# Substitutions in a minibinder against a Flavobacteriales SCP domain-containing protein

The target is an SCP domain-containing protein from a Flavobacteriales bacterium.

Target sequence: MKPILFIFFSLVIGQPALEKENIDQPSHFSEKLSVMQLNHSLLNTIVFKLINAKRQKKGLDTLEYNAALNQVAQNYQNEFELRRFKNTTSVERKINKNLYKRTKKAGFDGGLVLPIIAEFDALDYDGKSEYYIDRSKTDSEFKLYYGKKPRKNELNPYRKPIEPLNYYAFAQKLIKNLESENRKKLYAKSYKWGGTHLQWHYKSLNKRKIPQIKMIFLLGGFATAGMR

Starting minibinder: GKLSKELAKYGEDKIDAIENAKVLESAKKFYFEAKKKLMEAATEEQKKEAEEMVEKADAFIGAIKDEDYLAIVKSIAEQIVFFMMDVLS

Modelled complex:
């Protein structure tokens, strides 16, 4: 039993009413999502905290962090980094091709796993306004702006940027999406473990590509066989 | 081989057909058909690993009493079908 993992679950269990009170933790979660490099440790903490708070409210077991499941989720995200998928069903089917074999090889002994695949709009974009990308503004970040790209000699070239959400706002969007799109898996009984990885991906919609965060969360466990 | 490709196409077609009006029952039936085919085709070495997977899947399927768990049964069925493809290749 790892002390860090135990402390991690204890913190999640201690906040069962997060949704009701909208608990403010500005020093940890007020930072914006990094376009260059996500804080994966913070994301993992947030994901487990939110999922376990929802499960505990429904009288379900909280999920214990599992390093093997986490590593497999990360490996899938790395393999998919340069790939485009039309929807989450396509990603799930690809994972299911070898999920059992990979998790067993990584050291997860619980047997079958259940993947939750979700994509999140992680920008403050309103979803409808015209926008453009200005690659000349930075070499290393998405630079999306509302409106049309300014003409070369335009007197007022200012355009309002479309920015990433902060971690707190992203967390609220994450759990709302899971409740609406993945409710049955979110509340699946008899699971004891979890592992996850979140990463920036392109979403190809018609002729436009908007960066999104994709989550792969692997639920692990059996009611009768997970201890073998 | 040709057998592995035919089994893969059969499995993918059955997975895609799970969307009919008796969706949960169809998914469970497909799962049990895939289980039977896996146990018939596996070598003795492959049977040991297959038995572990099937026993754990049986525990999950047997605990699911509500039609609302279709997505779980469908995912388990997919994993078993693709495991069969790996075993037979």
């Amino acid at each position: 039993m790892k002390p860090i993992l135990f402390i991690f679950f204890s913190l999640v269990i201690g906040q069962p009413a997060l949704e009701k009170e909208n608990i403010d933790q500005p020093s940890h979660f007020s930072e914006k999502l990094s376009v260059m490099q996500l804080n994966h440790s913070l994301l993992n903490t947030i994901v487990f905290k939110l999922i376990n708070a929802k499960r505990q409210k429904k009288g379900l077991d909280t999920l214990e962090y599992n390093a093997a499941l986490n590593q497999v989720a990360q490996n899938y995200q790395n393999e998919f980094e340069l790939r485009r998928f039309k929807n989450t069903t396509s990603v799930e089917r690809k994972i299911n091709k070898n999920l059992y074999k990979r998790t067993k090889k990584a050291g997860f002994d619980g047997g079958l796993v259940l993947p939750i695949i979700a994509e999140f709009d992680a920008l403050d974009y309103d979803g409808k306004s015209e926008y453009y990308i200005d690659r000349s503004k930075t070499d290393s970040e998405f630079k999306l702006y509302y409106g049309k790209k300014p003409r070369k000699n335009e007197l007022n070239p200012y355009r309002k940027p479309i920015e990433p959400l902060n971690y707190y706002a992203f967390a609220q969007k994450l759990i709302k999406n899971l409740e609406s799109e993945n409710r049955k898996k979110l509340y699946a009984k008899s699971y004891k473990w979890g592992g996850t990885h979140l990463q920036w991906h392109y979403k190809s919609l018609n002729k436009r590509k908007i960066p999104q965060i994709k989550m792969i969360f692997l639920l692990g466990g059996f009611a009768t066989a997970g201890m073998r | 081989g040709k057998l592995s490709k035919e089994l893969a196409k059969y499995g993918e077609d059955k997975i895609d057909a799970i969307e009919n009006a008796k969706v949960l029952e169809s998914a469970k039936k497909f799962y049990f058909e895939a289980k039977k085919k896996l146990m018939e085709a596996a070598t003795e070495e492959q049977k040991k690993e297959a038995e572990e997977m099937v026993e754990k899947a049986d525990a999950f399927i047997g605990a699911i009493k509500d039609e609302d768990y279709l997505a779980i049964v469908k995912s388990i069925a997919e994993q078993i079908v693709f495991f069969m493809m790996d075993v037979l290749s």

All structures and outcomes are computed rather than measured, with each verdict on binding drawn from a predicted score for the interface.

## Y69E+I72Q+F82D

In the starting binder, loop residue Y69 grazes target K184. On helix 4, I72 rests against target L114 and A188, and F82 against target R93, N96 and K97.

The variant scores below the starting design and has no reliable pose. All three substitutions trade largely nonpolar side chains for polar ones, so lost packing is a plausible cause.

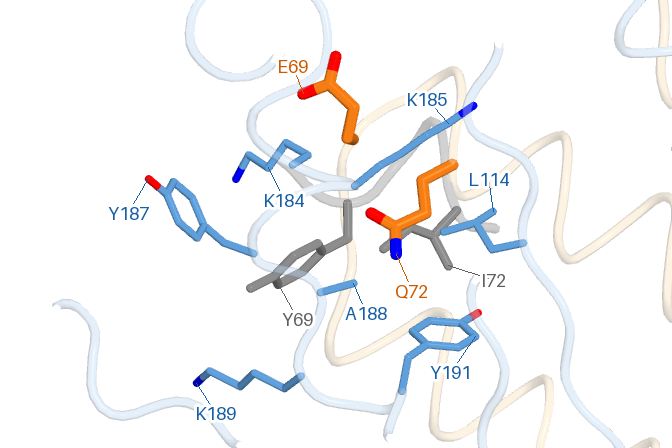
I72Q and Y69E near target L114, K184 and A188, with old side chains gray, new ones orange and target residues blue. The close-ups each come from a single predicted structure, whose polar contacts are dashed; the text follows the consensus of the predictions, so the two can differ.

## E49D+I72F+E78Q

Binder E49 has no steady partner, and I72 meets target L114 and A188. Binder E78 forms a salt bridge with target R93 while hydrogen bonding and packing with N96.

By the score, this combination is inferior to the start, and its placement is uncertain. Glutamine lacks the charge for a salt bridge, and phenylalanine may be too large for position 72.

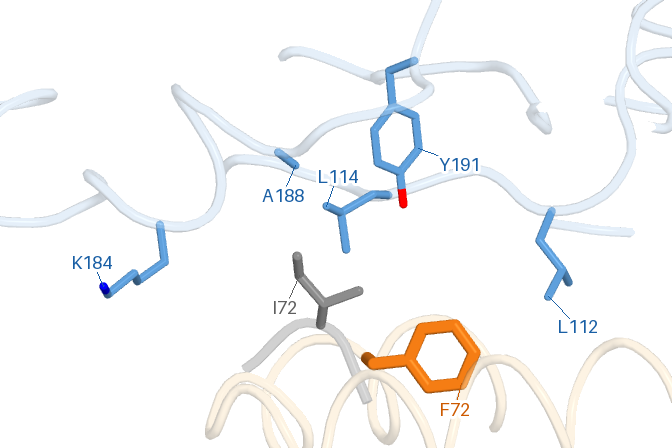
I72F overlaid on the earlier pose, near target L114 and A188.

## E52R+Q79R+F82Y

Binder E52 pairs with target K104. Binder Q79 packs against target N96 and hydrogen bonds to both it and the V113 backbone, while F82 covers target R93, N96 and K97.

The change is computed to be unfavorable, and no dependable complex emerges. Two added arginines probably suit this lysine-rich surface poorly, especially where one replaces the acidic partner of K104.

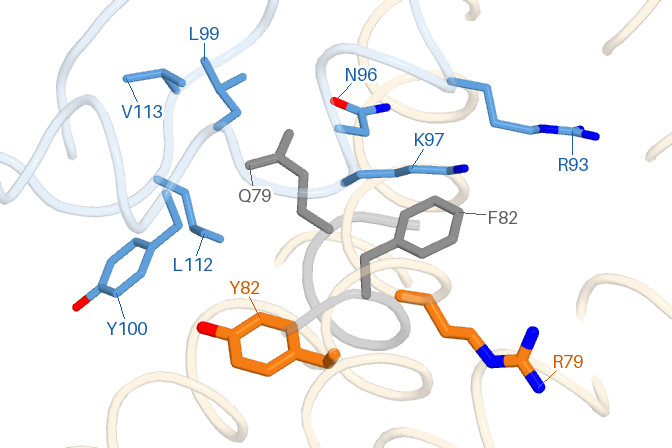
Q79R and F82Y overlaid on the earlier pose, near target R93, N96, K97 and V113.

## F60W+I76F+F83Y

Binder F60 brushes target L112, I76 has no lasting contact, and F83 lies against target Y100.

This variant also scores below the start, with its docking unresolved. Every side chain grows, which could crowd the interface or the binder's own core.

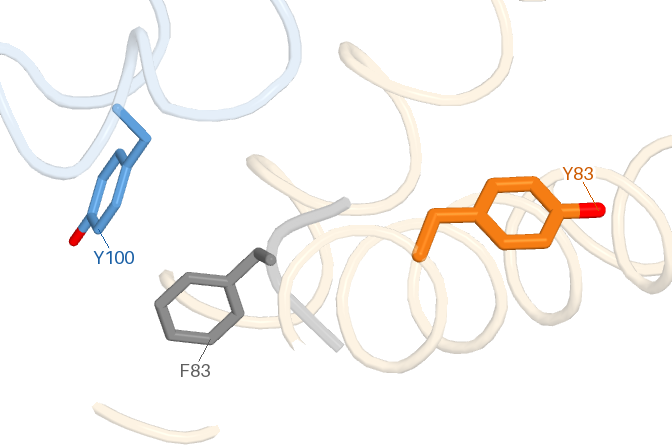
F83Y overlaid on the earlier pose, beside target Y100.

## M53F+Y69P

Binder M53, on helix 3, makes no steady contact with the target. Y69, in the following loop, only skims target K184.

The pair scores far above the start and becomes the best design so far, so both substitutions carry forward.

The binder shifts its pose. F53 packs against target Y100 and L112, and P69 against target K184. Elsewhere, binder E49 gains a salt bridge to target K101, F83 packs on that same lysine, and K56 reaches target L112. A rigid aromatic ring plausibly fits the nonpolar patch better than flexible methionine, while proline may stiffen the loop. Since they arrive together, neither can take sole credit.

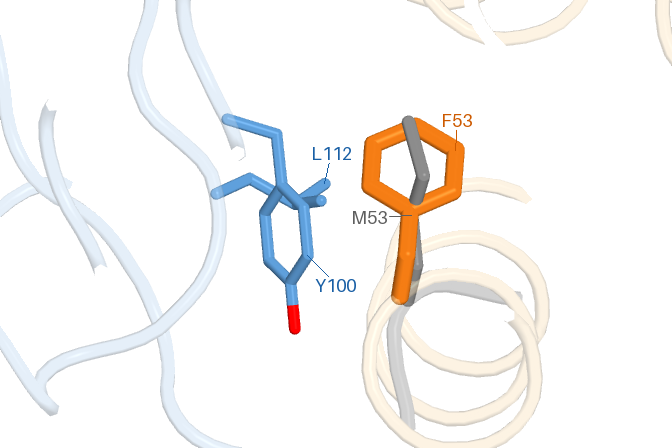
M53F beside target Y100 and L112.

## E52Q+A57V+P69M

Binder E52 holds the salt bridge to target K104, A57 lightly touches target L112, and P69 sits against target K184.

The result is far inferior by the score to the best design so far, and no trustworthy pose is found. Losing a charge pair, loosening the loop and putting branched valine into a helix could each contribute.

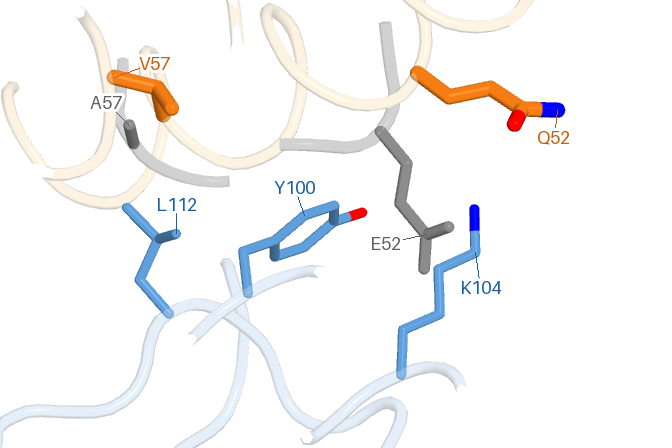
E52Q and A57V with target Y100, K104 and L112.

## K56Y+A63S

Both positions lie on binder helix 3, where K56 packs against target G111 and L112 and A63 has no regular partner.

Together the substitutions are computed to be strongly unfavorable.

Y56 meets target Y100 instead, and S63 hydrogen bonds to the backbone of target T224, but binder F60 loses its contact with target F222. The new contacts apparently do not make up for the packing they displace.

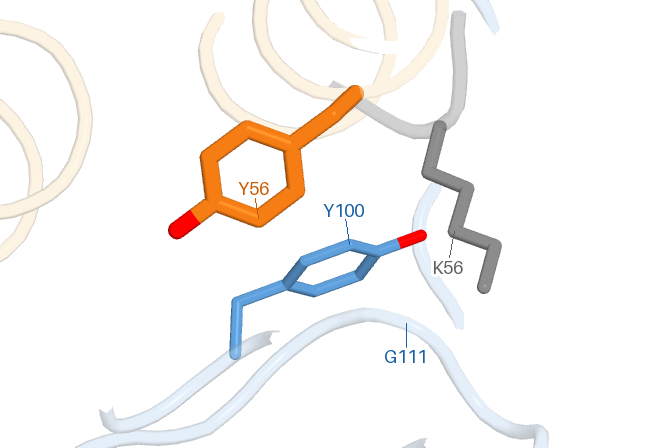
K56Y near target Y100 and G111, with the old binder overlaid on the new pose.

## S75T+I76P

On binder helix 4, S75 hydrogen bonds to target N96, and I76 now packs against target L112.

This variant scores far below the best design so far and cannot be placed with confidence. Proline is the stronger suspect: it lacks the backbone NH that a helix needs, and this helix supplies much of the interface.

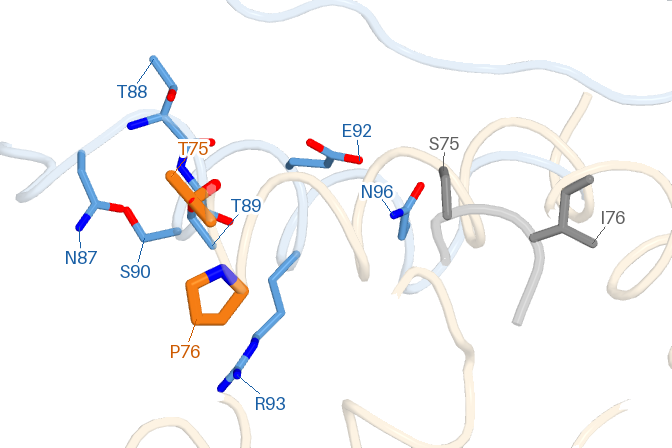
S75T and I76P overlaid on the earlier pose, near target E92, R93 and N96.

## A63S+D86E

Binder A63 has no steady target contact, while D86 forms a salt bridge with target K101.

The pair proves far inferior by the score and yields no convincing pose. Both substitutions are mild, and glutamate keeps the negative charge, so the contacts offer no explanation.

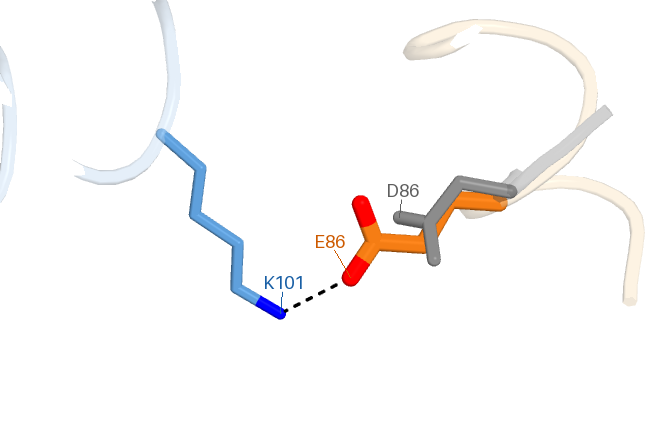
D86E beside target K101.

## K56Y+I80M

Binder K56 lies against target G111 and L112, whereas I80, on helix 4, makes no consistent contact.

The score falls far below that of the best design so far.

M80 also finds no partner. Y56 again meets target Y100, the pose shifts, and binder F53 loses target Y100 and L112 while F60 loses target F222. The tyrosine may compete with F53 for the same patch.

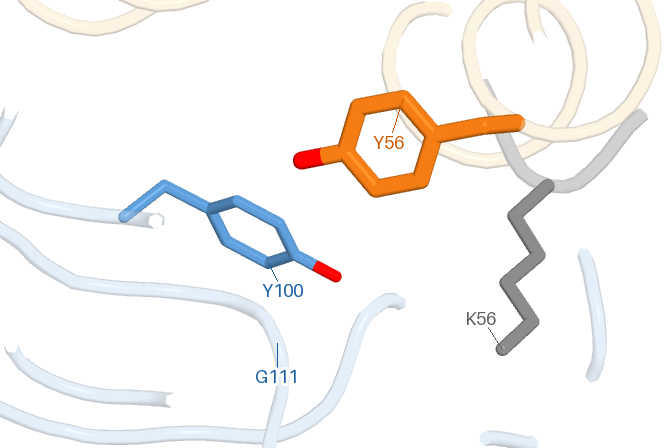
K56Y near target Y100 and G111, with the old binder superposed on the new pose.

## K56Y+D86E

This variant alters binder K56, which touches target G111 and L112, and D86, the partner of target K101.

It is computed to be highly unfavorable, with no settled pose. K56Y has now fared badly with three different companions, suggesting that a bulky ring fits poorly here, although it is never tested alone.

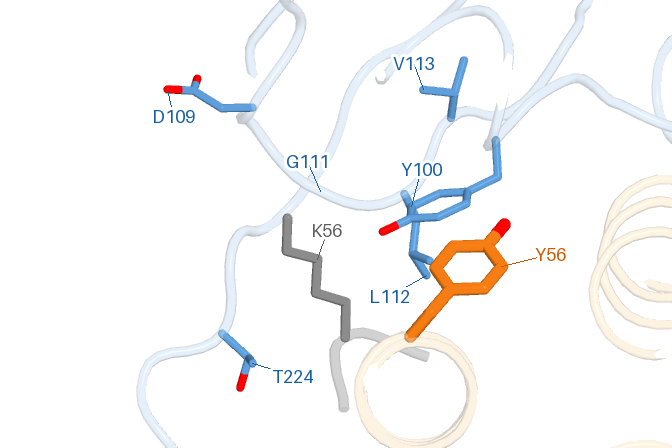
K56Y overlaid on the earlier pose, near target Y100, G111 and L112.

## A57P+P69E

Binder A57 makes only glancing contact with target L112, and P69 packs against target K184.

The variant scores far below the best design so far, and its orientation is unclear. Glutamate might complement the nearby target lysines, but a proline inside helix 3 probably distorts the segment that carries F53 and F60.

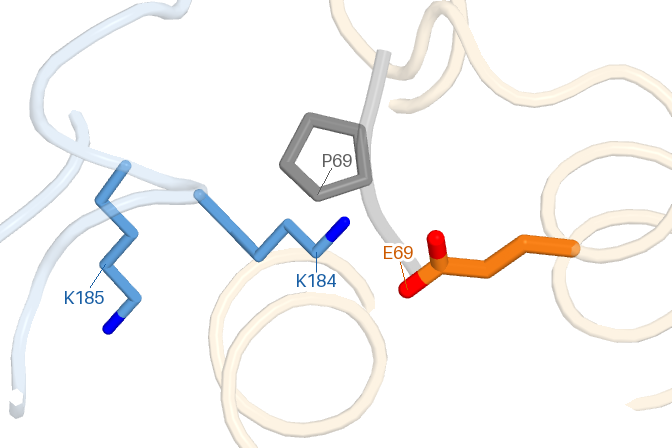
P69E overlaid on the earlier pose, near target K184 and K185.

## F53M+P69F+F82L

Binder F53 contacts target Y100 and L112, P69 contacts target K184, and F82 spans target R93, N96 and K97.

By the score, the trio is far inferior, and no credible pose results. It removes both residues behind the earlier gain, and leucine offers less flat surface at position 82. Nonpolar character alone seems insufficient at these sites taken together.

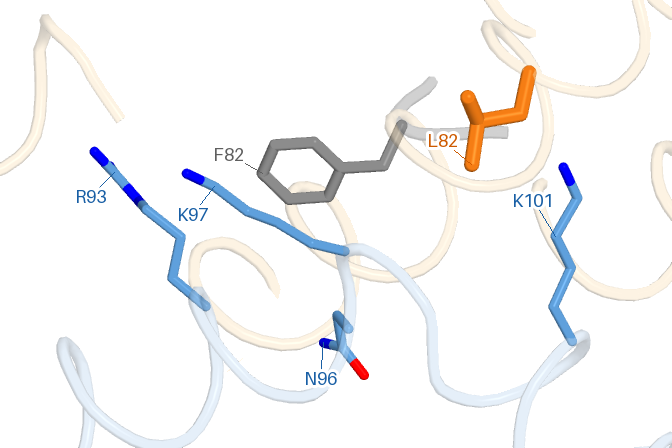
F82L overlaid on the earlier pose, near target R93, N96 and K97.

## S26D+A63S+D86E

Neither binder S26, on helix 2, nor A63 has a steady target contact. Binder D86 pairs with target K101.

This variant scores above the best design so far and replaces it, carrying all three substitutions forward.

E86 keeps the salt bridge, while D26 and S63 have no steady partners. Binder D66 now packs against target A188 and K189 and hydrogen bonds to the K189 backbone. In exchange, binder K56 loses target G111, P69 loses target K184, and I72 loses target L114.

A63S+D86E alone scored far below the same parent, so S26D makes the difference in this background. Its contacts do not explain why. It may act through the binder's fold or through added negative charge toward a basic surface.

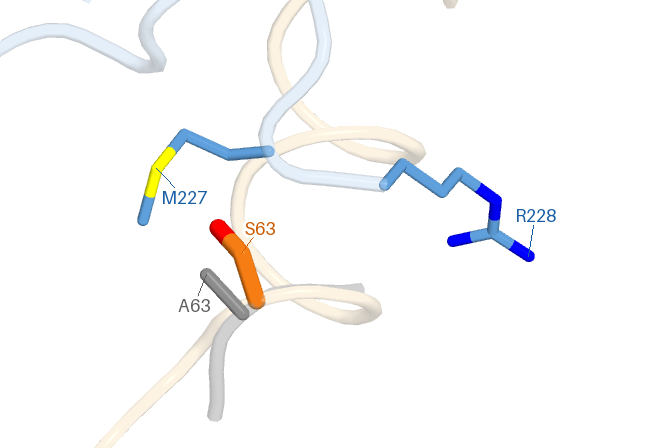
A63S with target M227 and R228.

## F53M+D58W+F82D

Binder F53 rests on target Y100 and L112, D58 has no stable partner, and F82 lies across target R93, N96 and K97.

The combination is computed to be very unfavorable against the new best design so far, and its pose is unreliable. Two interface rings disappear together, and an aspartate near target R93 and K97 apparently cannot compensate.

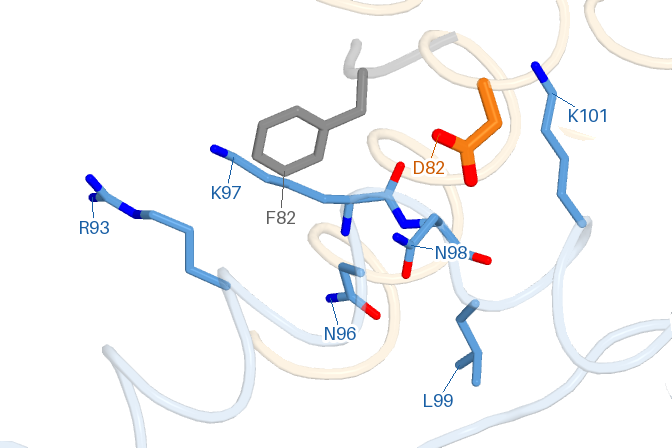
F82D overlaid on the earlier pose, near target R93, N96 and K97.

## I15L+F53L+D68E

Binder I15, on helix 1, packs against target R93, F53 against target Y100 and L112, and loop residue D68 against target K184.

Conservative as they look, these substitutions score far below the best design so far.

None of the new side chains keeps a steady contact. The pose shifts, binder F60 leaves target Y191, and binder D66 loses target A188 and its hydrogen bond to K189. Leucine, like methionine, may be a poor stand-in for the ring at 53, though the other two changes could share the blame.

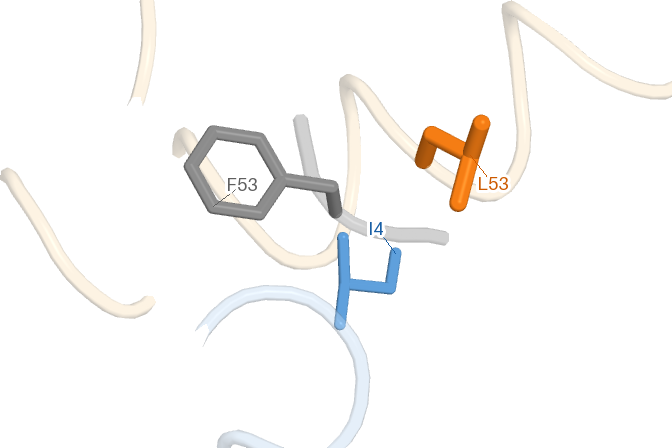
F53L with target I4, the old binder overlaid on the new pose.

## I72L+Q79M

Binder I72 touches target A188. Binder Q79 packs against target N96 and hydrogen bonds to it and to the V113 backbone.

The variant is far inferior by the score, with no well-defined placement. Methionine resembles glutamine in length but lacks its amide, so the loss of those hydrogen bonds is a likely cause.

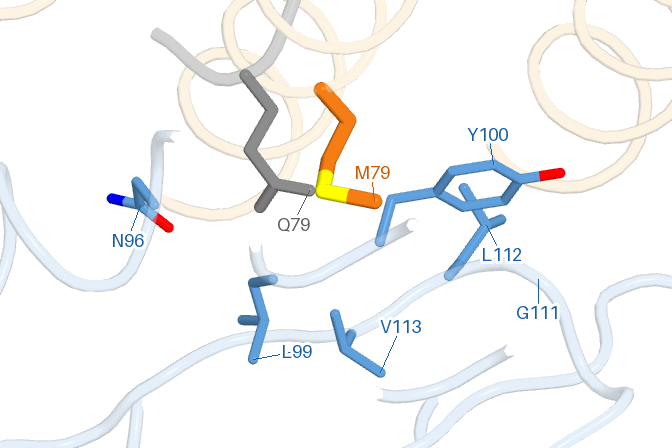
Q79M near target N96 and V113.

## F60T+Q79E+F82Y

Binder F60 now nestles among target S190, Y191, F222 and A223. Binder Q79 links target N96 and V113, and F82 covers target R93, N96 and K97.

These substitutions are computed to be strongly unfavorable and leave the pose in doubt. Threonine is probably too small to replace the ring at 60, and glutamate cannot donate hydrogen bonds as glutamine does. The effect of F82Y cannot be separated out.

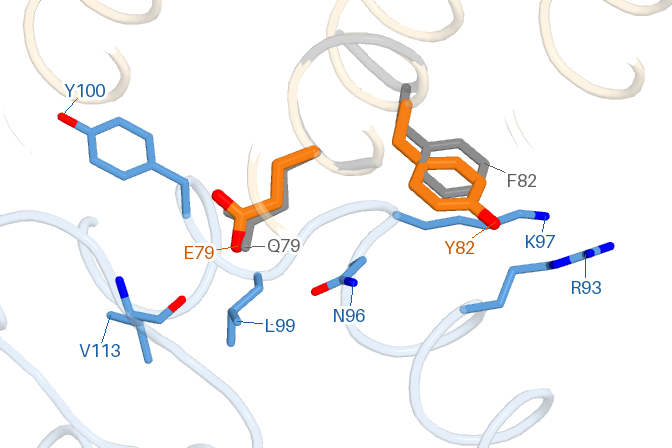
Q79E and F82Y overlaid on the earlier pose, near target R93, N96 and V113.

## The resulting design

The best design overall carries S26D+M53F+A63S+Y69P+D86E. It scores far above the start, and its interface is predicted with confidence.

Final sequence: GKLSKELAKYGEDKIDAIENAKVLEDAKKFYFEAKKKLMEAATEEQKKEAEEFVEKADAFIGSIKDEDPLAIVKSIAEQIVFFMMEVLS

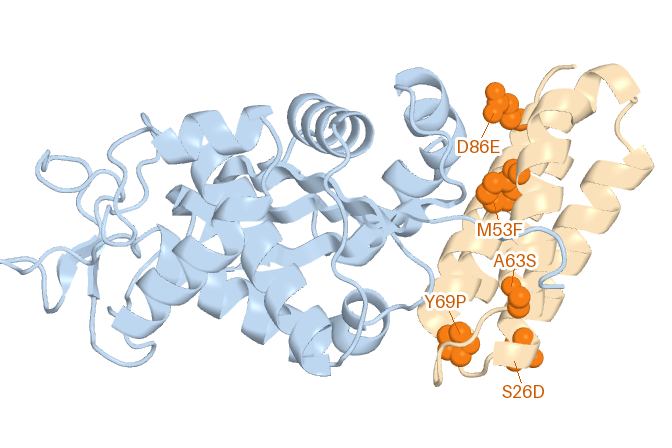
The final complex, with the target pale blue, the binder pale orange and side chains that differ from the start as orange spheres.

## What the predictions favor

The predictions favor an interface carried mainly by binder helices 3 and 4, with phenylalanines at its packing sites. Binder F53 meets target Y100 and L112, F60 sits by target Y191 and F222, F82 covers target R93, N96 and K97, and F83 adds to the contact with target Y100. Binder I72 and I76 provide aliphatic packing on target A188 and L112.

Target N96 is served by hydrogen bonding side chains at binder S75, E78 and Q79, with the Q79 amide also reaching the target V113 backbone. The surrounding basic residues call for acids: binder D16 and E19 for target R93, E49 and E86 for target K101, and E52 for target K104. In the binder's loop, D66 and D68 contact target K189 and K184. Binder P69 and D26 accompany the gains, though neither holds a steady contact in the final complex.

The computed results argue against prolines inside the contacting helices, tyrosine at binder position 56, and replacing the interface phenylalanines, the Q79 amide or the charge of E52. Because every variant combines substitutions, these warnings are inferences, and even mild changes are best judged in the background where they will be used.